The target is small ribosomal subunit protein eS6 from Thermoplasma volcanium.

Target sequence, whose residues carry no prefix: MANSLAIIADPKTGKTYKREIPSERMSSLIGRKIGEEVDGVFFDLVGYKMKITGGSSVDGFAMRPDLQTQGKKQILVKYTSGYRGKNGIRKRITARGSIIGSDITQINLKITQYGPTPIEEKKDDQQA

Starting antibody Fv, with heavy (H:) and light (L:) chains each numbered sequentially: VH: EVQLVQSGAEVKKPGSSVKVSCKASGGTFSNFGVSWVRQAPGQGLEWMGVIITILGTANYAQKFQGRVTITADESTSTAYMELSSLRSEDTAVYYCARRNRDSSALYYWGQGTLVTVSS VL: NFMLTQPHSVSESPGKTVTISCTRSSGDIRGSAVQWYQQRPGSAPTTVIYEDDNRPSGVPDRFSGSIDSSSNSASLTISGLKTEDEADYYCQSSDSYHRTKVFGGGTKLTVL

The two are predicted to dock like this:
């Protein structure tokens, strides 16, 4: 399994941090879901806590918090929900569930508890 | 409607590198993966790798790991595939492809780029 | 890594029905969605079946897809064969562990 990417939002500063998640650490995140709090030790941020807010699959499907499954699933949606269609009819689309699987290449998190040490800025980090 | 337009045919010598471009137009370029698929003459389709363009995250088929680099430039809506240490068996048509909004299938395909590797 | 095995070629007469198989070598066929592509000579592939059994807009309903768990395979069925259906057909699935896509070897359909 290739490494995954964590996008960690700091709500106090508006800054985001990009951190690689090694495959061995990624395996312990499989099965966790949007809304779940994780210990910052997964990202070498001792004392921090953060909440999973979303993610993306390797195919670029955004995780949906309202779909309680691991992987992709066909769902019926009303055609007007930001989906290009017509006449308000339901359509089957592919959606990615809220449970982290091995297909998830990006995990979005936000800091919910701060540790004693400030997060070290790296070149690829950016201000939100 | 999404269109993928690729760079033109190339003739390369063994041991060199080739970089093929794939410019997207019509629709959203963000969070969609751009896959690269090749096809040797008379042979089947072979998936090489994918990049999620806004993230810069790439995954490669094991066969090409170490020889292929897939990148994207979001400002120009262009994906690139670079294959190094070319051999005669790398002679193929190289396609870029991506999904539509509704499915995981590779729905939009470029026109293909013929790369010929000959001594 | 797994392989998807297809027959090299199939042939059938116009108006008849053909089924093209796609057998997965390891792991459950239901573990990932199966896609089917049609490729005519000199052209890029086009999607004819996505997510096991769905047709994109514009694909005739004589094209259908199915999954057989007992043989660990997917199938593309084309009924009412037309000469325009003569093409190469590929199945494709995904390896979520390695984050890769896998194509079958392809099947040349001849309509005699």
């Amino acid at each position: 399994m290739a490494n995954s990417l964590a996008i960690i939002a700091d709500p106090k500063t508006g800054k985001t941090y990009k951190r690689e998640i090694p495959s061995e650490r990624m395996s312990s995140l499989i099965g966790r879901k949007i809304g779940e709090e994780v210990d910052g030790v997964f990202f070498d941020l001792v004392g921090y806590k953060m909440k999973i807010t979303g993610g993306s699959s390797v195919d670029g499907f955004a995780m949906r918090p309202d779909l309680q499954t691991q992987g992709k699933k066909q769902i019926l949606v009303k055609y007007t929900s930001g989906y290009r269609g017509k006449n308000g009819i339901r359509k089957r689309i592919t959606a990615r569930g809220s449970i982290i699987g091995s297909d998830i290449t990006q995990i979005n998190l936000k800091i919910t508890q701060y540790g004693p040490t400030p997060i070290e800025e790296k070149k690829d980090d950016q201000q939100a | 409607e999404v269109q993928l337009v690729q760079s033109g045919a190339e003739v390369k010598k063994p041991g060199s590198s080739v970089k093929v471009s794939c410019k997207a137009s019509g629709g959203t370029f963000s969070n969609f993966g751009v896959s690269w698929v090749r096809q040797a003459p008379g042979q089947g389709l072979e998936w090489m790798g994918v990049i999620i363009t806004i993230l810069g995250t790439a995954n490669y088929a094991q066969k090409f790991q170490g020889r292929v680099t897939i990148t994207a430039d979001e400002s120009t809506s262009t994906a690139y595939m670079e294959l190094s240490s070319l051999r005669s068996e790398d002679t193929a048509v190289y396609y870029c492809a991506r999904r539509n909004r509704d499915s995981s299938a590779l729905y939009y395909w470029g026109q293909g780029t013929l790369v010929t590797v000959s001594s | 890594n797994f392989m998807l095995t297809q027959p090299h070629s199939v042939s059938e007469s116009p108006g008849k029905t053909v089924t093209i198989s796609c057998t997965r070598s390891s792991g459950d066929i239901r573990g990932s969605a199966v896609q089917w592509y049609q490729q005519r000579p000199g052209s890029a592939p086009t999607t004819v079946i996505y997510e096991d059994d769905n047709r994109p807009s514009g694909v005739p309903d004589r094209f259908s897809g199915s999954i057989d768990s007992s043989s660990n395979s997917a199938s593309l069925t084309i009924s009412g064969l037309k000469t325009e259906d003569e093409a190469d057909y590929y199945c494709q699935s995904s390896d979520s562990y390695h984050r890769t896509k896998v194509f079958g070897g392809g099947t040349k359909l001849t309509v005699l």

All structures and outcomes here are computed predictions that no experiment has verified.

Round 1. In the starting design, our first parent, H:Leu55 rests against the target's Gln106, H:Ser103 grazes Phe61 and Thr94, and L:Tyr97 lies on Met1. Does H:L55T/H:S103F/L:Y97Q cost us anything in predicted binding?

Result: Yes, predicted binding falls, and the parent stays. The variant cannot be placed reliably on the target, so its contacts offer no explanation and no single edit can be blamed.

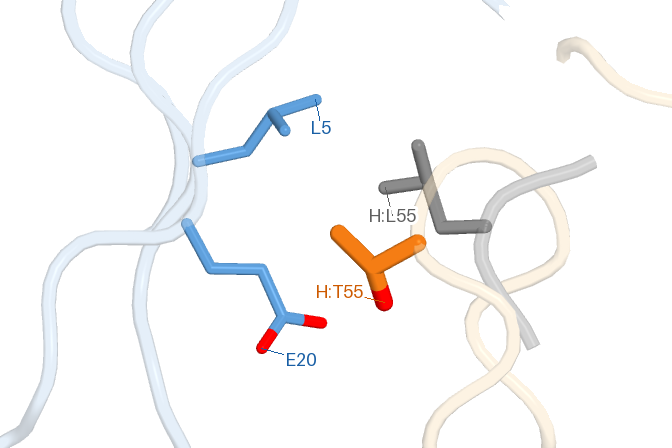
H:L55T near target Leu5 and Glu20, with the parent overlaid on the new pose, the old side chain gray, the new one orange and target residues blue. Dashes in these pictures mark polar contacts in a single prediction; the description keeps to bonds found in a majority of the models.

Round 2. H:Arg99 hydrogen-bonds to the backbone of Asp59 and Gly60 and leans on Phe61. Can H:R99L be regarded as beneficial for engaging the target?

Result: No, it is predicted to be detrimental and is dropped. No dependable pose emerges. Leucine's side chain cannot donate hydrogen bonds, so losing those backbone links is a plausible cause.

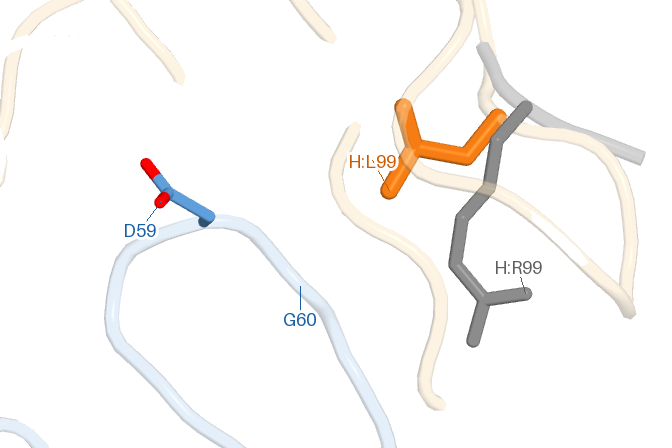
H:R99L near target Asp59 and Gly60, with the parent overlaid on the new pose.

Round 3. H:R99Y/L:N54E/L:R99N changes that same arginine, along with L:Asn54, which skims Gln74 and Arg92, and L:Arg99. The latter hydrogen-bonds to Ser4 and the backbone of Ala2, Asn3, Ser102 and Ile104, and lies against Val58 and Thr105. After these edits, how well does the antibody bind?

Result: Probably less well than the parent, which stays. The pose is uncertain. Removing both arginines may sacrifice their backbone bonds, but the edits cannot be judged separately.

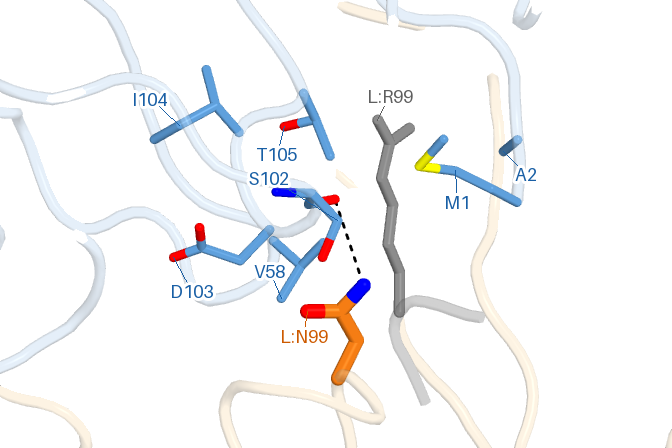
L:R99N with target Met1, Ala2, Val58 and Ser102 through Thr105.

Round 4. H:Asn31 lightly touches Asp59 and Gly60, while H:Ser104 sits against Phe61 and Lys72. Is H:N31G/H:S104G predicted to strengthen or weaken binding?

Result: It is predicted to weaken it and is discarded. There is no trustworthy pose to inspect, though glycines could both remove contacts and loosen the loops.

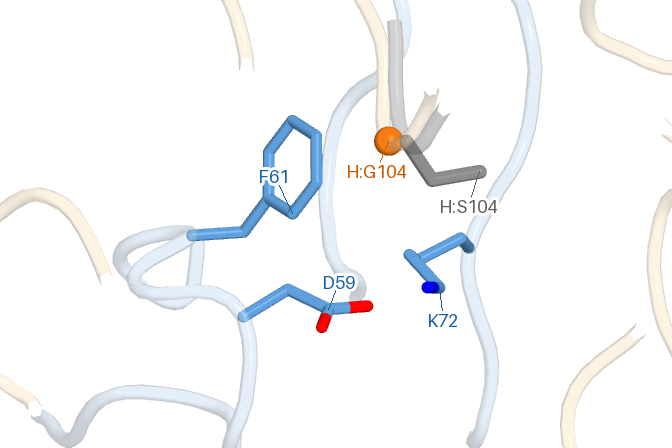
H:S104G with target Asp59, Phe61 and Lys72.

Round 5. H:Ser30 has no stable target contact, and H:Leu55, in CDR-H2, rests on Gln106. Compare H:S30G/H:L55Y with the parent: which is expected to bind more tightly?

Result: The variant, by a large predicted margin, and it becomes the parent. H:Tyr55 still meets Gln106, and H:Gly30 makes no lasting contact. Nearby, H:Asn31 bonds to the Gly60 backbone, H:Ile52 reaches Gly60 and H:Thr57 meets Leu5, while L:Glu51 loses its packing against Thr94. The larger ring, the flexible glycine or both may help seat the heavy-chain loops.

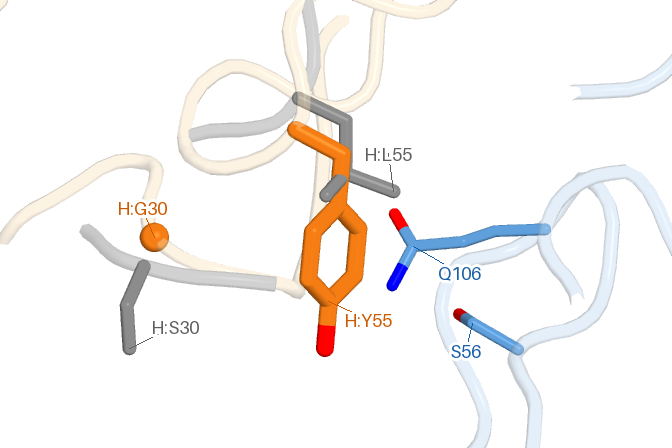
H:L55Y and H:S30G with target Ser56 and Gln106.

Round 6. H:Arg99 still bonds to the Asp59 and Gly60 backbone and lies against Asp59 and Phe61. Would H:R99I likely compromise the antibody's hold?

Result: Yes, likely severely, so the arginine stays. No reliable pose is found. Like leucine, isoleucine offers a shorter, nonpolar side chain where the target seems to need a long hydrogen-bond donor.

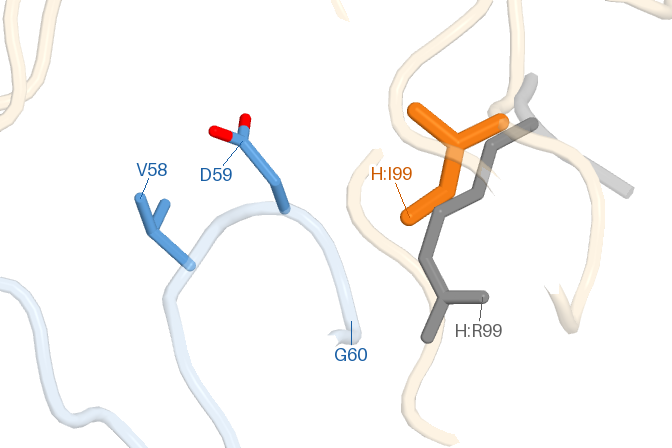
H:R99I near target Val58, Asp59 and Gly60, with the parent overlaid on the new pose.

Round 7. H:Ser103 grazes Phe61 and Thr94, H:Tyr107 has no regular target partner, and the backbone of L:Ser96, in CDR-L3, bonds to Ser102. Does H:S103G/H:Y107D/L:S96D cost us anything in binding?

Result: No, it gains predicted binding, and all three edits are carried forward. L:Asp96 forms a salt bridge with Lys72, although it also presses against the like-charged Asp103. H:Gly103 only brushes Phe61, and H:Asp107 finds no partner. Elsewhere, H:Thr57 gains a hydrogen bond to Gln106, while H:Asp102 loses its Ile93 packing and backbone pairing with Thr94. The Lys72 bridge is a plausible contributor, but it is not tested alone.

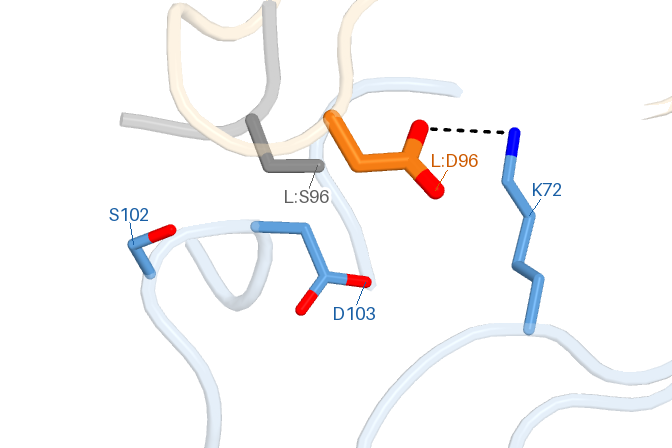
L:S96D with target Lys72, Ser102 and Asp103.

Round 8. H:Tyr55 now lies against both Ile7 and Gln106. Can the reversion H:Y55L be regarded as beneficial?

Result: No, it is predicted to be strongly detrimental, and tyrosine stays. Leucine keeps Gln106 but misses Ile7, and H:Thr57 loses its contacts with Leu5 and Gln106. In this particular parent, the ring seems to help position CDR-H2.

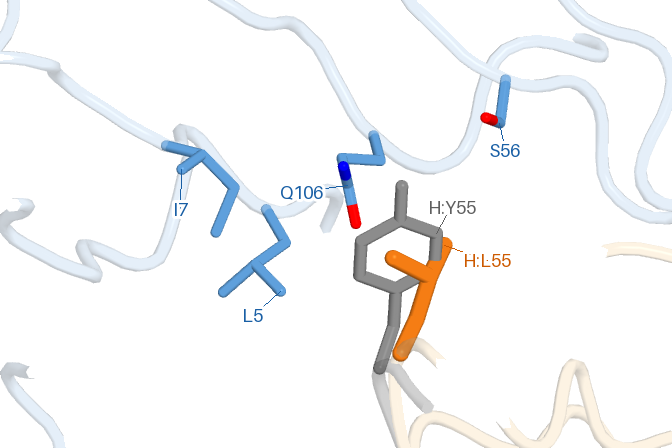
H:Y55L with target Leu5, Ile7, Ser56 and Gln106.

Round 9. H:Asp102 hydrogen-bonds to Tyr79. L:Arg99 bonds to Ser4 and the backbone of Ala2, Ser102 and Ile104, and touches Met1, Val58 and Thr105. After H:D102L/L:R99H, how well does the antibody bind?

Result: Probably far less well, so neither edit is kept. The antibody shifts on the target. H:Leu102 rests on Tyr79 and bonds through its backbone to Thr94, while L:His99 touches Ala2 and Thr105 and bonds to the Asn3 and Ser102 backbone. H:Gly33 loses its backbone link to Asp59. The shift may be what costs binding, and either edit could cause it.

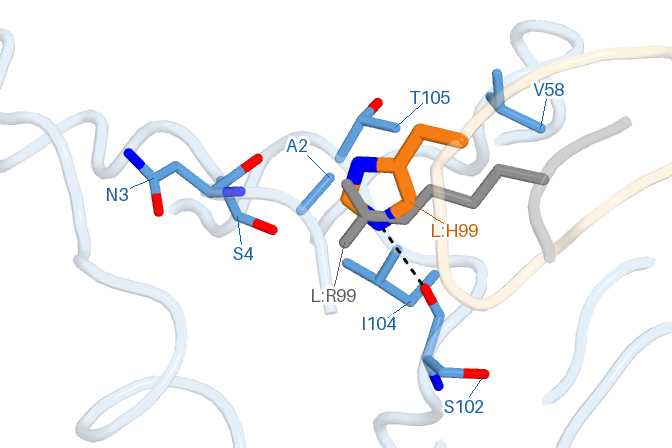
L:R99H with target Ala2, Asn3, Ser4, Val58, Ser102, Ile104 and Thr105.

Round 10. L:Asp28, in CDR-L1, makes no consistent target contact. Is L:D28N predicted to strengthen or weaken binding?

Result: Neither; predicted binding stays about the same, and the parent is retained. Asparagine also has no partner, which probably explains the tolerance. The salt bridges from H:Arg99 to Asp59 and L:Asp52 to Arg92 disappear without evident net cost.

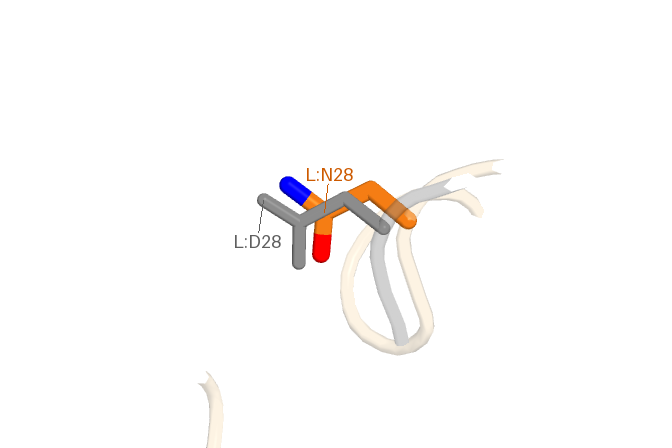
L:D28N, with no target residue near enough to draw.

Round 11. L:Asp52 pairs with Arg92, and L:Arg99 holds the target's N-terminus and the stretch around Ile104. Compare L:D52N/L:R99D with the parent: which binds more tightly?

Result: Neither; they are predicted to be about equivalent, and the parent stays. L:Asn52 hydrogen-bonds to Gln74. L:Asp99 bridges to Lys72, bonds to Ser57 and the Asp59 backbone, and touches Val58, though it sits near the acidic Asp103. These contacts may compensate for those the arginine made.

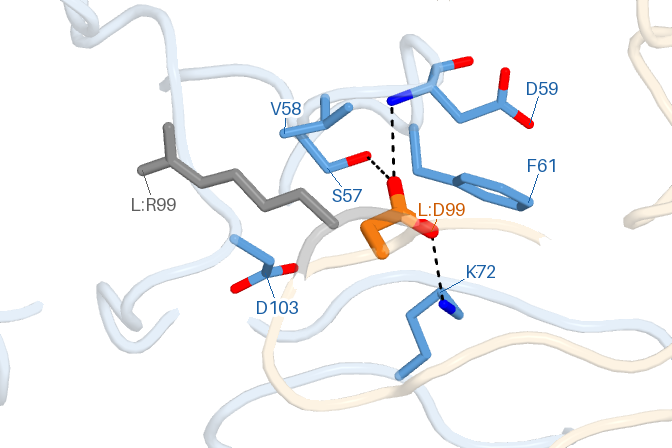
L:R99D near target Ser57, Val58, Asp59, Phe61, Lys72 and Asp103, with the parent overlaid on the new pose.

Round 12. L:Glu51, in CDR-L2, hydrogen-bonds to Gln74 and Thr94 and, through its backbone, to Arg92. Would L:E51Q likely compromise the hold?

Result: Yes, it likely would, and glutamate stays. Glutamine still engages Gln74 and Thr94, but Arg92 loses its links to this position, L:Asp52 and L:Asn54. The negative charge may help keep the loop beside that basic residue.

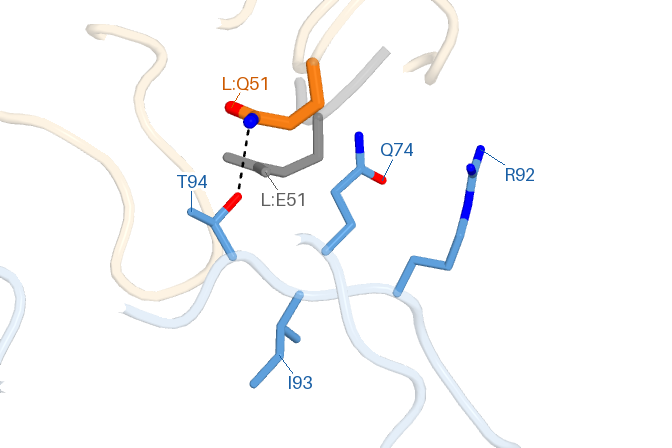
L:E51Q with target Gln74, Arg92, Ile93 and Thr94.

Round 13. H:Ile52 nestles against Val58 and Gly60, and L:Tyr97 just reaches Ser102. Does H:I52H/L:Y97L cost us anything in binding?

Result: Yes, predicted binding drops, and the pair is rejected. H:His52 bonds to the Ser57 and Val58 backbone and contacts Val58 and Asp59, while L:Leu97 skims Met1 and Ser102. However, the bonds from H:Gly33 to Asp59 and H:Thr57 to Gln106 vanish. Histidine may gain its contacts at its neighbours' expense, though the light-chain edit could also matter.

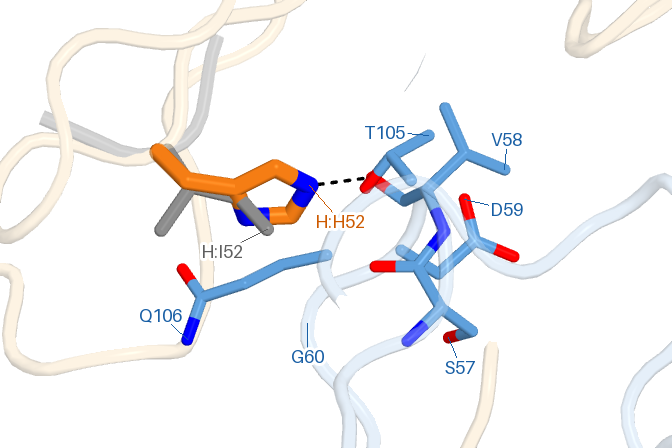
H:I52H with target Ser57 through Gly60, Thr105 and Gln106.

Round 14. L:Ala33 makes glancing contact with Gln74. Can L:A33K be regarded as beneficial?

Result: No, it is predicted to be detrimental, and alanine stays. Lysine finds no steady partner, and L:Glu51 loses its bonds to Gln74 and Arg92. A long, positive side chain may disturb that glutamate.

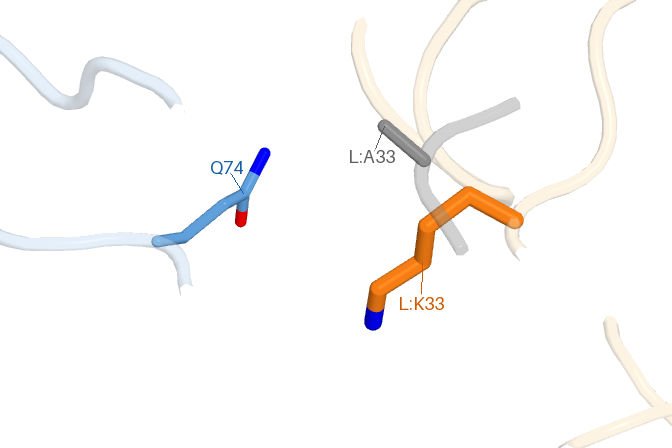
L:A33K with target Gln74.

Round 15. L:Ser94, in CDR-L3, only brushes Lys72. After L:S94D, how well does the antibody bind?

Result: Probably better than before, and this variant becomes the parent. L:Asp94 joins L:Asp96 in bridging to Lys72, despite the nearby negative charge of Asp59. H:Ser104 also bonds to Lys72, and H:Asp102 regains its Ile93 packing and backbone pairing with Thr94. This edit stands alone, and its gain probably comes from better charge pairing around the lysine.

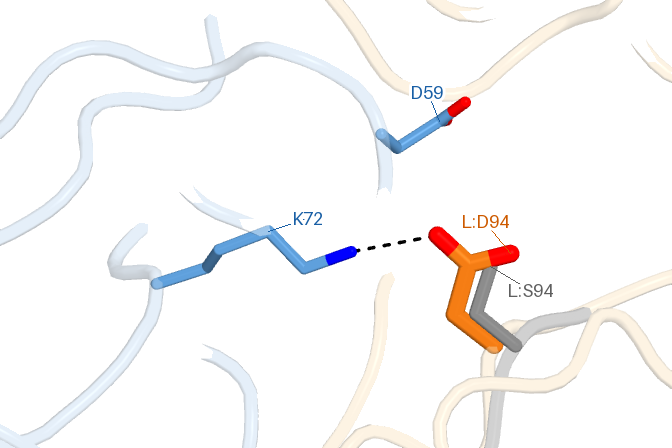
L:S94D with target Asp59 and Lys72.

Round 16. H:Phe32 grazes Asp59, H:Val50 grazes Val58 and Asp59, and L:Glu51 bonds to Gln74 and Thr94. Is H:F32N/H:V50M/L:E51S predicted to strengthen or weaken binding?

Result: It is predicted to weaken it, so the parent stays. H:Asn32 remains marginal, and H:Met50 fits more closely against Val58 and Asp59. L:Ser51 keeps Gln74 but loses Thr94, and the bridge from L:Asp53 to Arg92 breaks. As in round 12, losing the glutamate may unsettle CDR-L2, although the other edits could contribute.

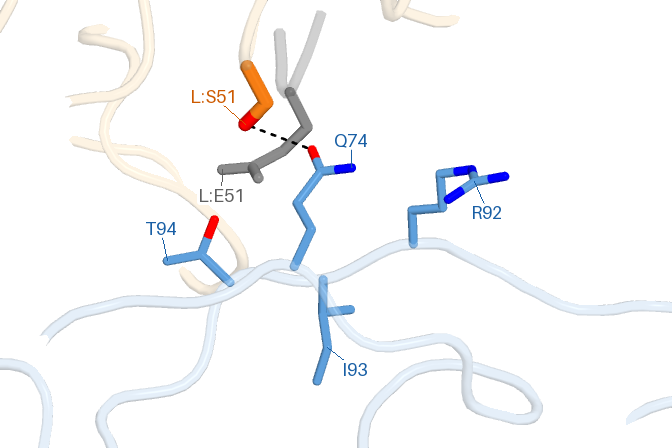
L:E51S with target Gln74, Arg92, Ile93 and Thr94.

Round 17. H:Tyr55 rests on Gln106, and L:Asp96 bridges to Lys72 while lying against Asp103. Compare H:Y55F/L:D96H with the parent: which binds more tightly?

Result: The parent, by a wide predicted margin, and it is kept. The variant has no convincing pose. Losing an acid beside Lys72 is a reasonable suspect, but the tyrosine hydroxyl goes at the same time.

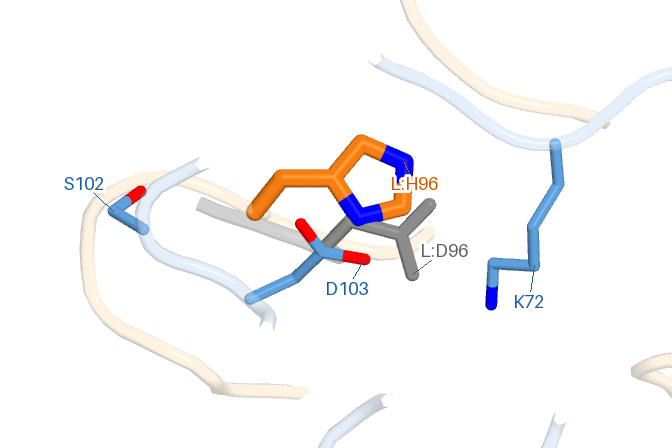
L:D96H with target Lys72, Ser102 and Asp103.

Round 18. H:Gly33 pairs backbone to backbone with Asp59, H:Val50 skims Val58 and Asp59, and H:Arg99 grips Asp59 through Phe61. Would H:G33K/H:V50Y/H:R99S likely compromise the hold?

Result: Yes, likely by a great deal, and the edits are dropped. The pose cannot be trusted. Two bulkier side chains may crowd this target loop just as the arginine's bonds are removed.

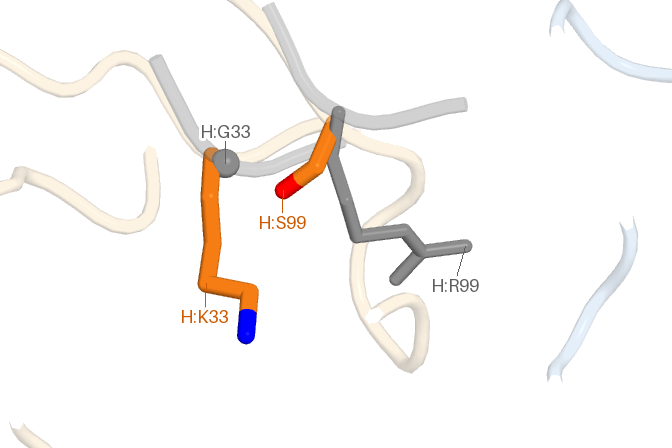
H:R99S and H:G33K, with the parent overlaid on the new pose and no target residue near enough to draw.

Round 19. In the parent carrying L:Asp94, H:Tyr55 contacts Gln106 but no longer Ile7. Does H:Y55L cost us anything in binding here?

Result: No appreciable cost; predicted binding holds, and the parent is retained. Leucine keeps the Gln106 contact, though H:Thr57 again loses Leu5. The contrast with round 8 suggests that tyrosine's value depends on context, perhaps on reaching Ile7 or on how firmly the light chain is anchored.

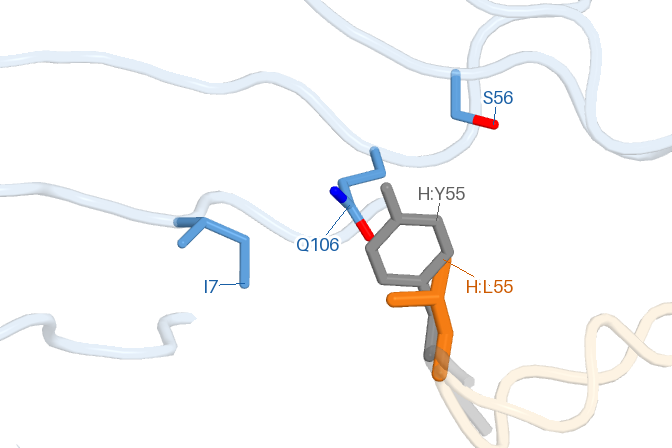
H:Y55L with target Ile7, Ser56 and Gln106.

The best design overall comes from round 15. It carries H:S30G/H:L55Y/H:S103G/H:Y107D/L:S94D/L:S96D and is predicted to bind far better than the starting antibody, with a confidently modelled interface.

Final sequence: VH: EVQLVQSGAEVKKPGSSVKVSCKASGGTFGNFGVSWVRQAPGQGLEWMGVIITIYGTANYAQKFQGRVTITADESTSTAYMELSSLRSEDTAVYYCARRNRDGSALDYWGQGTLVTVSS VL: NFMLTQPHSVSESPGKTVTISCTRSSGDIRGSAVQWYQQRPGSAPTTVIYEDDNRPSGVPDRFSGSIDSSSNSASLTISGLKTEDEADYYCQSDDDYHRTKVFGGGTKLTVL

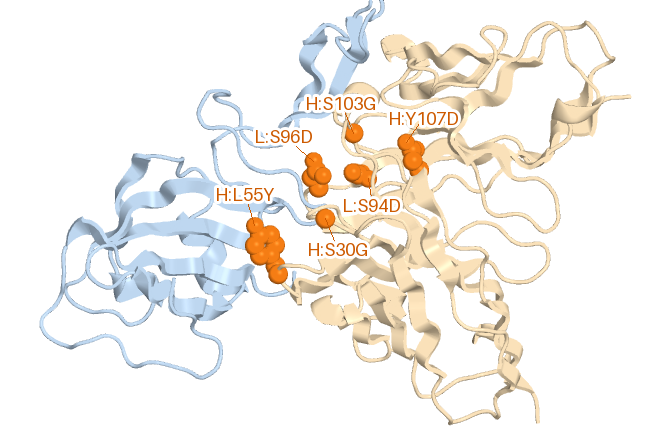
The final complex, with the target pale blue, the antibody pale orange and the side chains that differ from the start as orange spheres.

The predictions favor acidic side chains around the target's Lys72. The evidence is cleanest for L:Asp94, while L:Asp96 is supported only by combined edits. At the target's Asp59 to Phe61 loop, they favor the long hydrogen-bond donor H:Arg99, since every variant replacing it fares worse. The backbone of H:Gly33, the nonpolar H:Ile52 and the positive L:Lys101 complete that site.

Along Gln74 and Lys91 to Thr94, the predictions favor a polar, acidic CDR-L2, particularly L:Glu51, with H:Asp102 supplying a backbone pairing. Beside Gln106, tyrosine is the safer choice at H:55, although leucine matches it in the final background. L:Arg99 ties the target's N-terminus to the stretch around Ile104, yet aspartate is tolerated there alongside L:D52N.

The predictions argue against nonpolar replacements for H:Arg99, neutralizing L:Glu51 and placing lysine at L:33. Less certainly, they also discourage added bulk against Val58 and Asp59, where new contacts come with the loss of existing ones.